# Mutations in a nanobody directed at PurS

A proline set in a helix, presenting its rigid, nonpolar ring, is the landmark of this site on PurS, a subunit of phosphoribosylformylglycinamidine synthase. All structures and binding effects described here are computed predictions, not laboratory measurements.

Target sequence: MATSVQISRETSGAGAKTRPGTLVGVSRVVVDVVLKPEISDPQGQAVLGALGRLGHDSIRSVRQGKHFVLEVDGTPDEAELKQIAETLLANPVIEDVELHLTTD

Starting nanobody: QVQLQESGGGLVQAGGSLRLSCAASGSTLSNSITGWYRQAPGKEREFVAAIDEDGQPYYADSVKGRFTISRDNAKNTVYLQMNSLKPEDTAVYYCAVNQRFVPGDVYWGQGTQVTVSS

This is the structural model for those sequences.
């Protein structure tokens, strides 16, 4: 077993605006962490149960994850970010990670 | 250096029970995420169950309700209680430990064979 880390890249595009809270010379990286798809999500099951009790019967499943926003000085080092995600942000026994890099 | 020793495997009839143990040295399991994976011949290794530092258990959908993971901190040992066993549970079961802040390392035991006959 190993944590699978996927990297998605998006270009900000011409005319893109600086996001609120973004400092000049700071890159923004998003890290999404989810349980591996074969693992039953106890928090999702608790929410699903509550939804059923409240009459929301069309919801058939719920899964939750973690969403990290990193502000990084300069150009992000992909290898370093991958290592941080695999060793600090995710539990590789139970979770998968996706890094979202915004290139400017 | 982390060392993991699995035990408790064997031959059992369908519907029966077994308890697997994973005893650790060189790592404190209460500060680690410990899990069980299994591999049947000709198949890829698949997740079974894990227990995190806070004691929260996680189960694959295929074993939820039949298997229970637990940890005994005094013995530095994680257990997998397997009930209502089915022939499709036949596999080598491996203990896996993630030692945080060590790059890329999940530590694996040698495996213990579980065989469920019909």
């Amino acid at each position: 077993m190993a944590t699978s880390v996927q990297i998605s890249r998006e270009t900000s595009g011409a005319g893109a605006k600086t996001r609120p809270g973004t400092l000049v010379g700071v890159s923004r990286v998003v890290v999404d962490v989810v349980l591996k798809p074969e693992i039953s999500d106890p928090q999702g099951q608790a929410v699903l149960g509550a939804l059923g009790r409240l009459g929301h019967d069309s919801i058939r499943s719920v899964r939750q994850g973690k969403h990290f926003v990193l502000e990084v000085d300069g150009t992000p080092d992909e290898a370093e970010l991958k290592q941080i995600a695999e060793t600090l942000l995710a539990n590789p026994v139970i979770e998968d990670v996706e890094l979202h890099l915004t290139t400017d | 250096q982390v060392q993991l020793q699995e035990s408790g495997g064997g031959l059992v009839q369908a519907g029966g029970s077994l308890r697997l143990s994973c005893a650790a040295s060189g790592s404190t399991l209460s500060n680690s995420i410990t899990g069980w994976y299994r591999q049947a011949p000709g198949k890829e290794r698949e997740f079974v169950a894990a227990i995190d530092e806070d004691g929260q258990p996680y189960y694959a959908d295929s074993v939820k309700g039949r298997f229970t993971i637990s940890r005994d901190n005094a013995k530095n040992t994680v257990y997998l209680q397997m009930n209502s066993l089915k022939p499709e549970d036949t596999a080598v079961y491996y203990c896996a430990v993630n030692q945080r802040f060590v790059p890329g390392d999940v530590y694996w035991g040698q495996g213990t064979q579980v065989t469920v006959s019909s």

Numbering runs sequentially along each chain, without an antibody scheme, and all mutations are in the binder. In the starting design, the first lead, Tyr58 of the binder's CDR2 loop lies against target Leu35, Ile39, Pro42 and Ile94. Binder Tyr59 and Asp61 form backbone hydrogen bonds with target Ser40 and Glu38, respectively. CDR1 and CDR3 meet the target between Thr87 and Val93.

Candidate 1. F101M replaces a CDR3 phenylalanine that rests on target Leu88. Predicted affinity for the target is essentially unchanged, and the current lead stays. Methionine covers the same leucine, suggesting that a flexible hydrophobic chain can stand in for the ring.

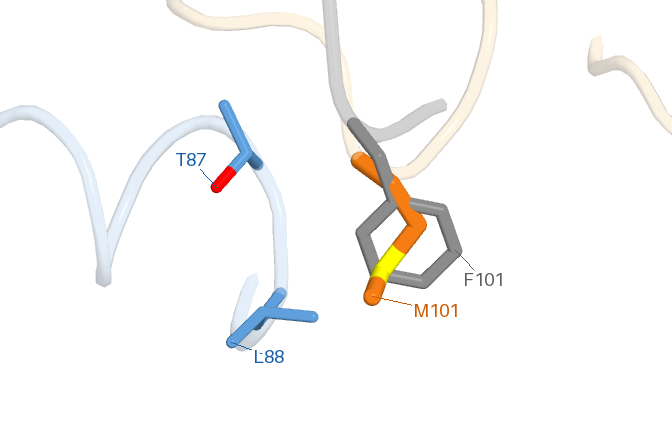
F101M beside target Thr87 and Leu88, with the old side chain in gray, the new one in orange and target residues in blue. These views use one predicted model apiece and draw its polar contacts as dashes; only those that persist from model to model count as bonds in the text.

Candidate 2. G35S changes a CDR1 glycine that grazes target Val93, and Y59W enlarges the residue whose backbone pairs with target Ser40. The variant has lower predicted affinity than the current lead and is dropped. The backbone pairing survives and new packing appears elsewhere, but binder Tyr37 and Lys64 lose their hydrogen bonds to target Val93 and Ser40, and binder Tyr58 leaves target Pro42. The added bulk may shift the interface, though neither mutation can be singled out.

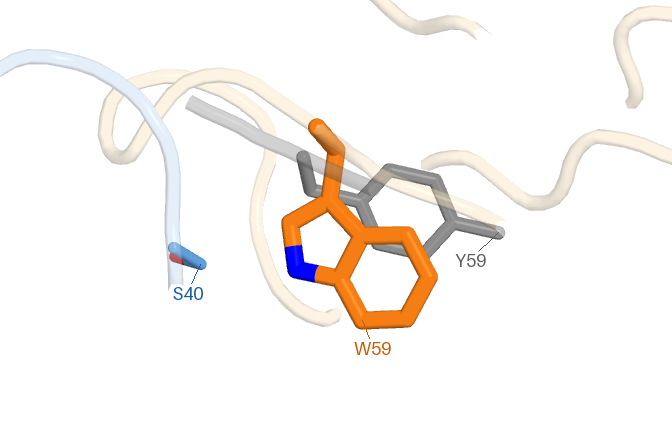
Y59W beside target Ser40.

Candidate 3. Q56S shortens a CDR2 glutamine in marginal contact with target Pro42. Following this mutation, the modelled complex is less stable, and the current lead is retained. The binder can no longer be placed reliably. A longer side chain may help cover the proline, but so faint a contact explains little.

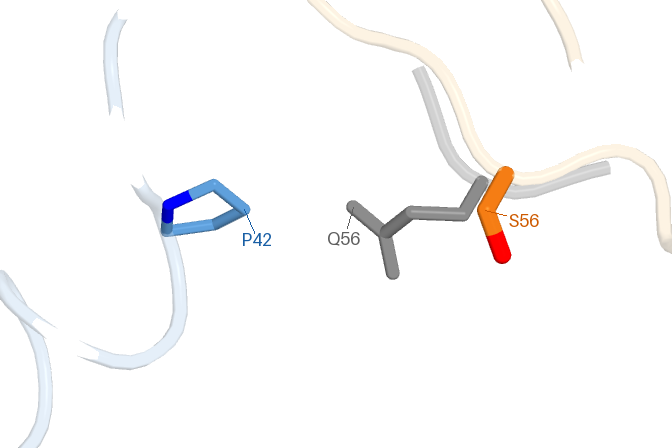
Q56S beside target Pro42.

Candidate 4. T28I makes a CDR1 threonine with no consistent target contact more hydrophobic. The computed verdict is improved binding, and this becomes the current lead. Ile28 also stays clear of the target, so any benefit is presumably indirect. In this model, binder Arg100 hydrogen-bonds to target Asn91, and binder Val106 lies against target Pro92 and Val93.

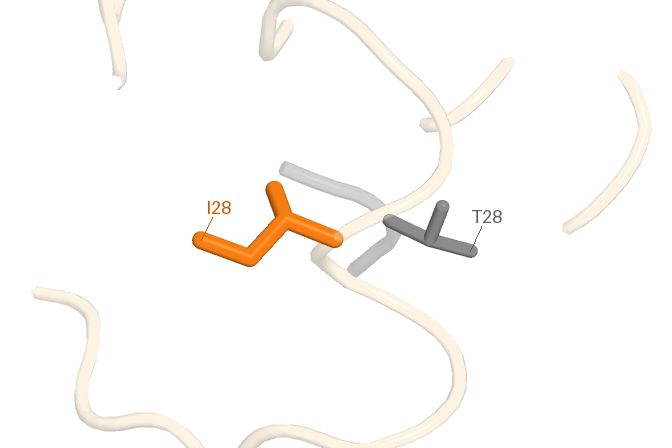
T28I, with no target residue close enough to be drawn.

Candidate 5. P57L replaces a CDR2 proline that brushes target Pro42, while V106L lengthens the CDR3 valine on target Pro92 and Val93. Predicted affinity is reduced, and neither mutation is kept. Leu57 remains peripheral, Leu106 only skims the valine's partners, and binder Arg100 loses its bond to target Asn91. A looser CDR3 fit is a plausible cause.

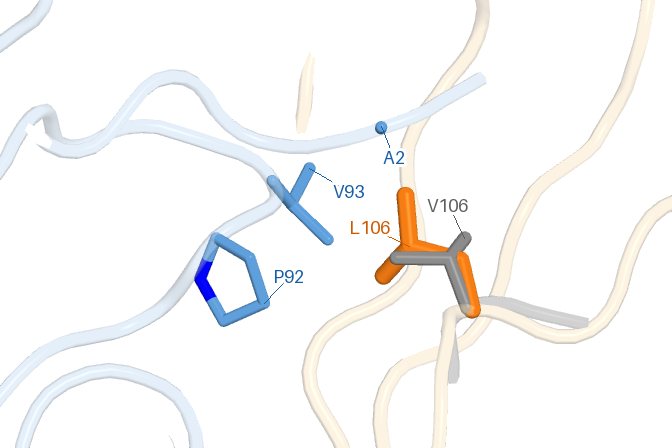
V106L beside target Ala2, Pro92 and Val93.

Candidate 6. In CDR3, R100F replaces the arginine bonded to target Asn91, and G104L replaces a glycine lightly touching target Thr87. This variant's computed affinity is far lower than that of the current lead, which stands. No dependable binding geometry emerges. Phenylalanine cannot supply arginine's side-chain hydrogen bonds, and leucine restricts a backbone that glycine leaves flexible, so either could be responsible.

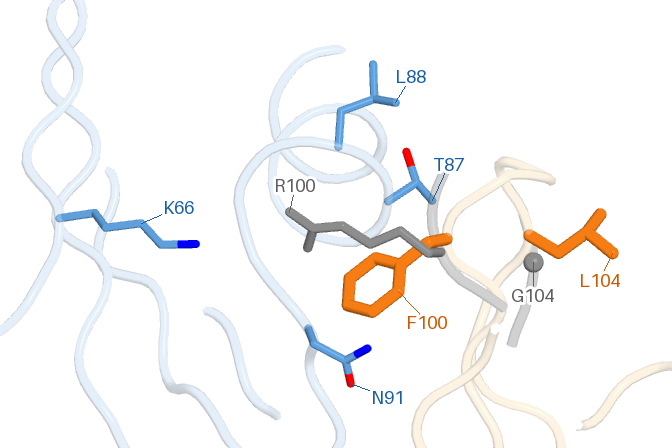
R100F and G104L with target Lys66, Thr87, Leu88 and Asn91.

Candidate 7. N31I alters a CDR1 residue without a regular partner, Q56I the glutamine bordering target Pro42, and V106L the valine on target Pro92 and Val93. Following these mutations, the complex is predicted to be less stable, and the set is discarded. Neither isoleucine engages the target consistently, and Leu106 retains only Val93. New packing appears elsewhere, but binder Arg100 again loses its bond to target Asn91, which may outweigh that gain.

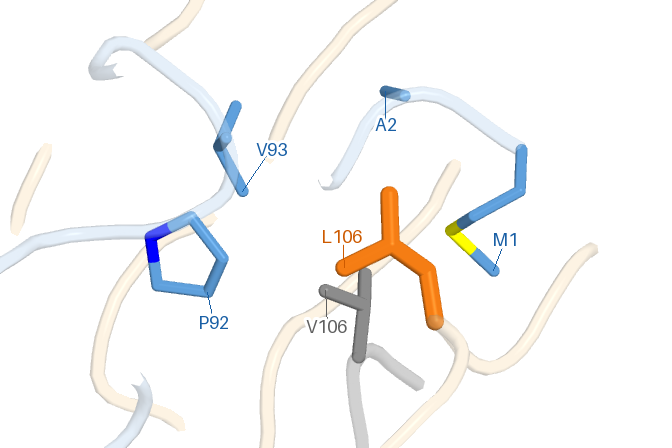
V106L beside target Met1, Ala2, Pro92 and Val93.

Candidate 8. I33N replaces a CDR1 isoleucine lying against target Asn91, Val93 and Ile94. With it come N98H, at a CDR3 residue on target Pro92, and V106L, at the valine on target Pro92 and Val93. The verdict is improved predicted binding, and all three enter the current lead. Asn33 hydrogen-bonds to target Asn91 as binder Arg100 gives up that bond. His98 and Leu106 both contact target Pro92, and binder Pro103 reaches target Gln83. Asn33 may supply the polar partner that Asn91 loses in the earlier V106L candidates, although its contribution is not isolated.

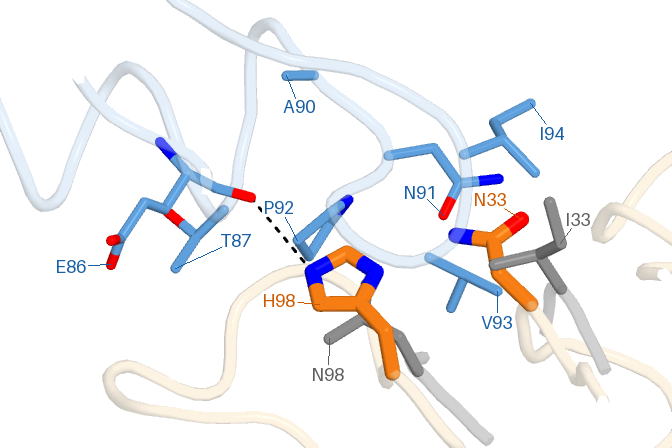
N98H and I33N with target Glu86, Thr87 and Ala90 through Ile94.

Candidate 9. G35W and P57F put large rings at positions that graze target Val93 and Pro42, respectively, while Y58D replaces the tyrosine on target Leu35, Ile39, Pro42 and Ile94. Predicted affinity is sharply reduced, and the current lead is kept. The model finds no convincing placement for the binder. A carboxylate on a hydrophobic patch is probably costly, and the rings may add crowding.

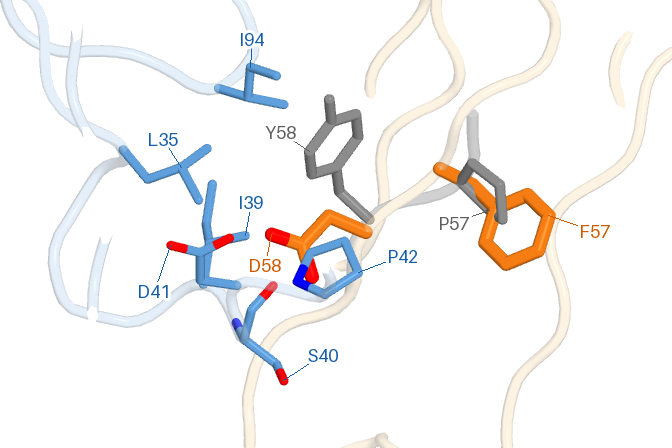
Y58D and P57F laid onto the earlier design's pose, with target residues including Leu35, Ile39, Pro42 and Ile94.

Candidate 10. Y58F removes the hydroxyl from the tyrosine on that same patch, and L106Y enlarges the leucine on target Pro92. The variant falls far below the current lead in predicted affinity and is set aside. Phe58 keeps the tyrosine's partners, and Tyr106 contacts target Ala2, Pro92 and Val93, so the contacts do not explain the drop. Either the missing hydroxyl or the added bulk could matter.

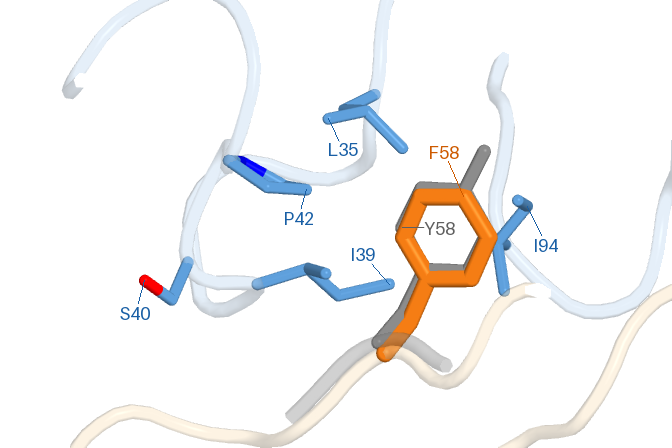
Y58F with target Leu35, Ile39, Ser40, Pro42 and Ile94.

Candidate 11. Y59S removes the ring from the CDR2 residue whose backbone bonds to target Ser40. Following the mutation, the modelled complex is less stable, so tyrosine stays. The backbone bond persists, but binder Arg100 loses a hydrogen bond to the backbone of target Leu88. Since the Trp59 candidate also fares worse, tyrosine may be a suitable size to support this stretch of the binder.

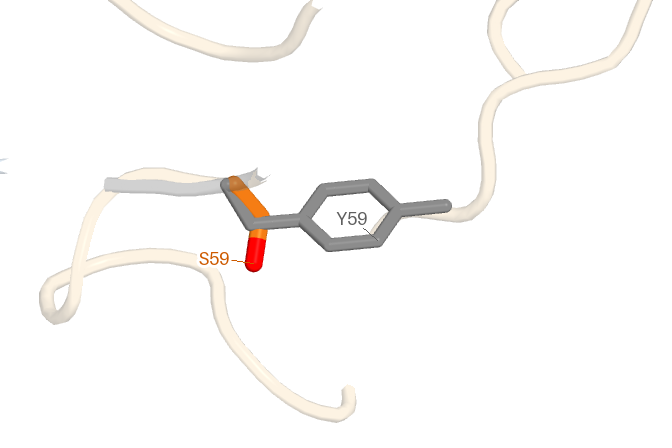
Y59S, with no target residue near enough to be shown.

Candidate 12. D52N neutralizes a CDR2 aspartate at the fringe of target Asn91, R100K replaces the arginine bonded to the backbone of target Leu88, and L106Y replaces the leucine on target Pro92. The computed verdict is much worse binding, and none is adopted. The binder's position is too uncertain to assign contacts. L106Y now features in two large losses, which casts suspicion on it, but lysine's more limited hydrogen bonding or the lost negative charge could also contribute.

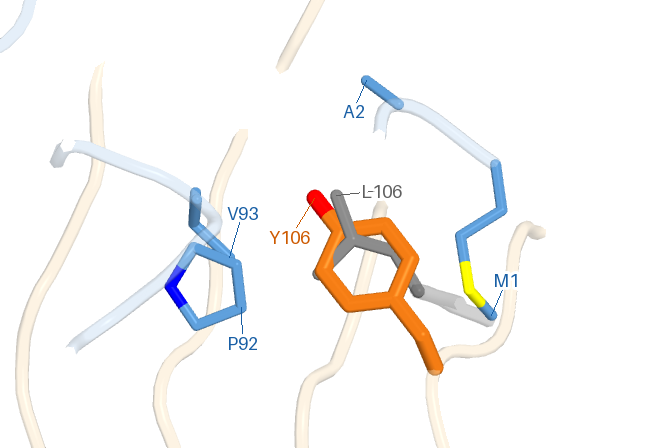
L106Y beside target Met1, Ala2, Pro92 and Val93.

Candidate 13. T34V exchanges a hydroxyl for a methyl group in a CDR1 residue that just reaches target Val93. Predicted affinity is about the same, and the current lead is unchanged. Valine makes the same glancing contact, probably because the two side chains are alike in shape. Binder Arg100 loses its bond to target Leu88 here too, so that loss alone is unlikely to explain candidate 11.

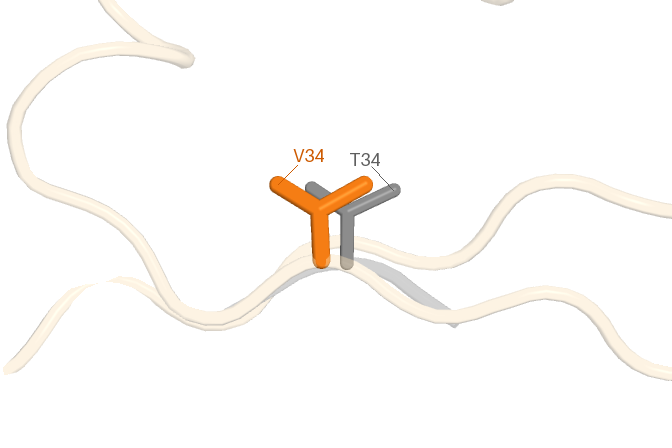
T34V, with no target residue within drawing range.

Candidate 14. P57L and P103D replace two prolines, one in CDR2 brushing target Pro42 and one in CDR3 resting on target Gln83. The variant has higher predicted affinity than the current lead and takes its place. Leu57 and Asp103 only skim target Pro42 and Thr87, respectively, and binder Leu106 leaves target Pro92. However, binder His98 gains a hydrogen bond to the backbone of target Thr87, while binder Arg100 settles against target Leu88 and bonds to the backbone of Ala90. Removing a proline may let CDR3 reach these backbone groups, but the credit belongs to the pair.

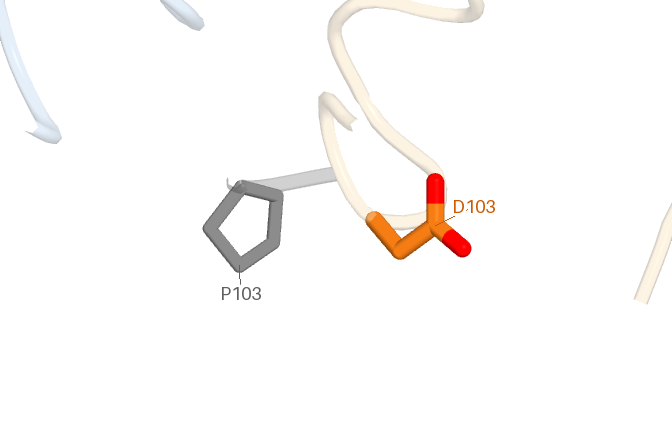
P103D, with the old binder laid onto the new pose and no target residue close enough to be drawn.

Candidate 15. Y58R changes only the tyrosine on target Leu35, Ile39, Pro42 and Ile94. Following this mutation, the complex is predicted to be far less stable, and tyrosine is retained. No reliable arrangement of the two proteins results. This loss can be assigned to position 58, where a flexible, charged side chain seems a poor substitute for a flat ring on a nonpolar surface.

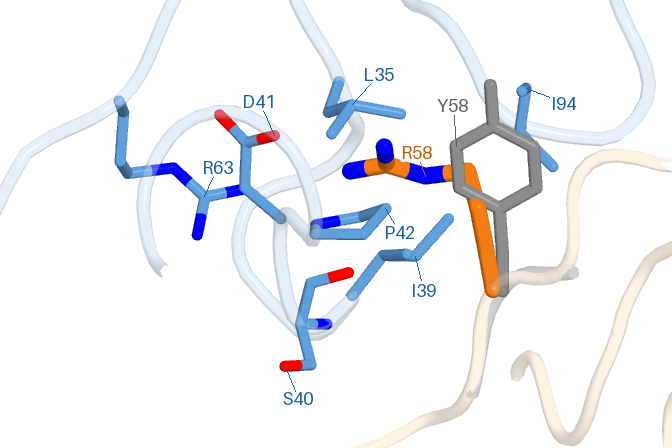
Y58R laid onto the earlier design's pose, with target residues including Leu35, Ile39, Pro42, Arg63 and Ile94.

Candidate 16. A50G trims a CDR2 alanine that grazes target Val93 and Ile94, Y58G removes the ring on the hydrophobic patch, and Y59S shrinks the residue paired with target Ser40. The verdict is greatly worsened predicted binding, and the current lead stands. The model cannot settle on a docking position. Stripping these side chains probably leaves the patch uncovered and makes CDR2 more mobile.

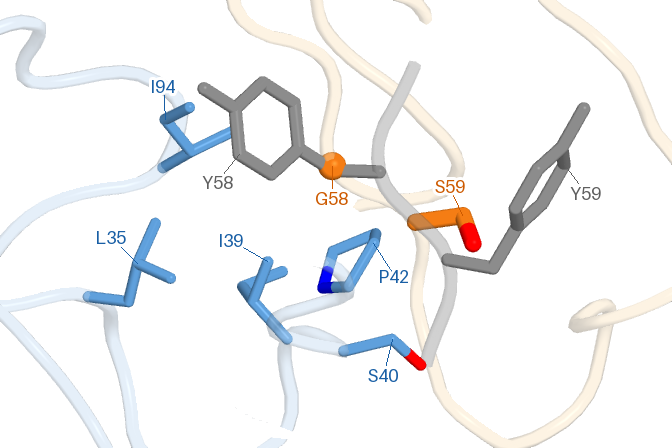
Y58G and Y59S with target Leu35, Ile39, Ser40, Pro42 and Ile94.

Candidate 17. N31I and G55D alter residues with no lasting target contact, while Q56I replaces a glutamine that now lies against target Pro42. The variant's predicted affinity is similar to that of the current lead, so it is not carried forward. Ile31 and Asp55 remain unengaged, Ile56 touches the proline only lightly, and binder Leu106 regains target Pro92. These peripheral changes appear to be tolerated, or to offset one another.

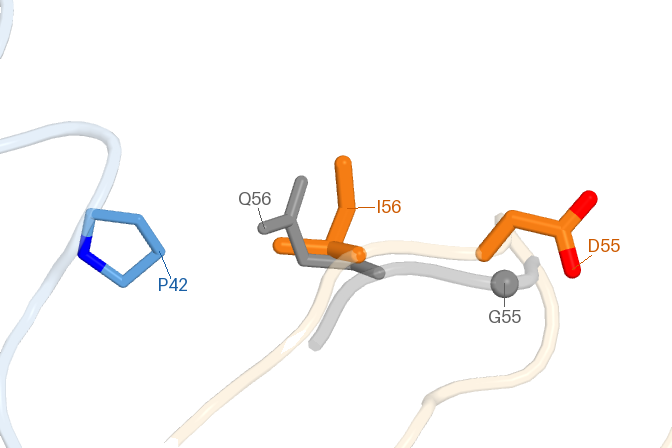
Q56I and G55D with target Pro42.

Candidate 18. L57Y and G104R enlarge residues at the edges of target Pro42 and Thr87, respectively, and Y58L puts an aliphatic chain in place of the tyrosine on the hydrophobic patch. Predicted affinity is greatly reduced, and the mutations are rejected. The binder again lacks a trustworthy placement. Hydrophobicity alone may not suffice at position 58, although the accompanying mutations prevent a firm conclusion.

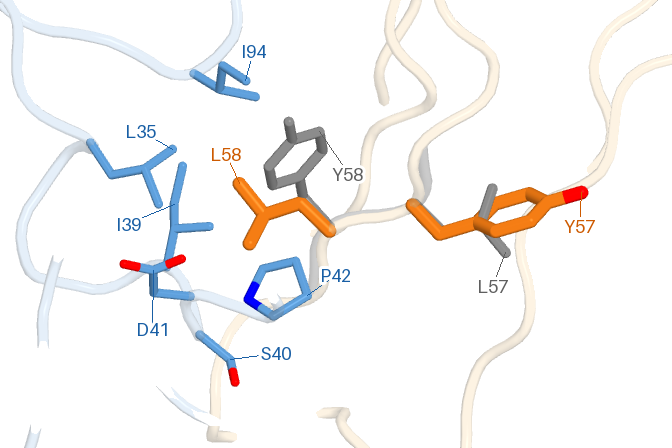
Y58L and L57Y laid onto the earlier design's pose, with target residues including Leu35, Ile39, Pro42 and Ile94.

The best design overall is candidate 14, which carries T28I, I33N, P57L, N98H, P103D and V106L. It is predicted to bind far better than the starting nanobody, and its interface is modelled with moderate confidence.

Final sequence: QVQLQESGGGLVQAGGSLRLSCAASGSILSNSNTGWYRQAPGKEREFVAAIDEDGQLYYADSVKGRFTISRDNAKNTVYLQMNSLKPEDTAVYYCAVHQRFVDGDLYWGQGTQVTVSS

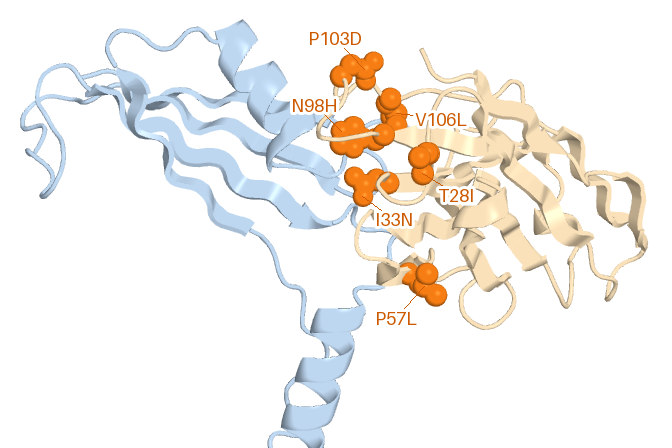
The whole final complex, with the target in pale blue, the binder in pale orange and side chains that differ from the start as orange spheres.

The predictions favor, above all, tyrosine at binder position 58, covering target Leu35, Ile39, Pro42 and Ile94. Every candidate replacing it fares far worse, although only arginine is tested alone. Nearby, the favored design keeps binder Phe47 on target Ile39 and Ile94, binder Tyr59 and Asp61 paired with the target backbone, and binder Lys64 bonded to target Ser40.

Along target Thr87 to Val93, the predictions favor hydrogen-bonding side chains: binder Asn33 for target Asn91, and binder Tyr37, His98 and Arg100 for the backbone. Phenylalanine or methionine at binder position 101 suits target Leu88. Ile28, Leu57 and Asp103 accompany predicted gains with little or no direct contact, while Leu106 appears in both better and worse combinations. The models argue against charged or small residues at position 58 and serine at 56 or 59. Less certainly, because the evidence comes from combined mutations, they also argue against replacing Arg100, enlarging Gly35 or Gly104, and placing tyrosine at 106.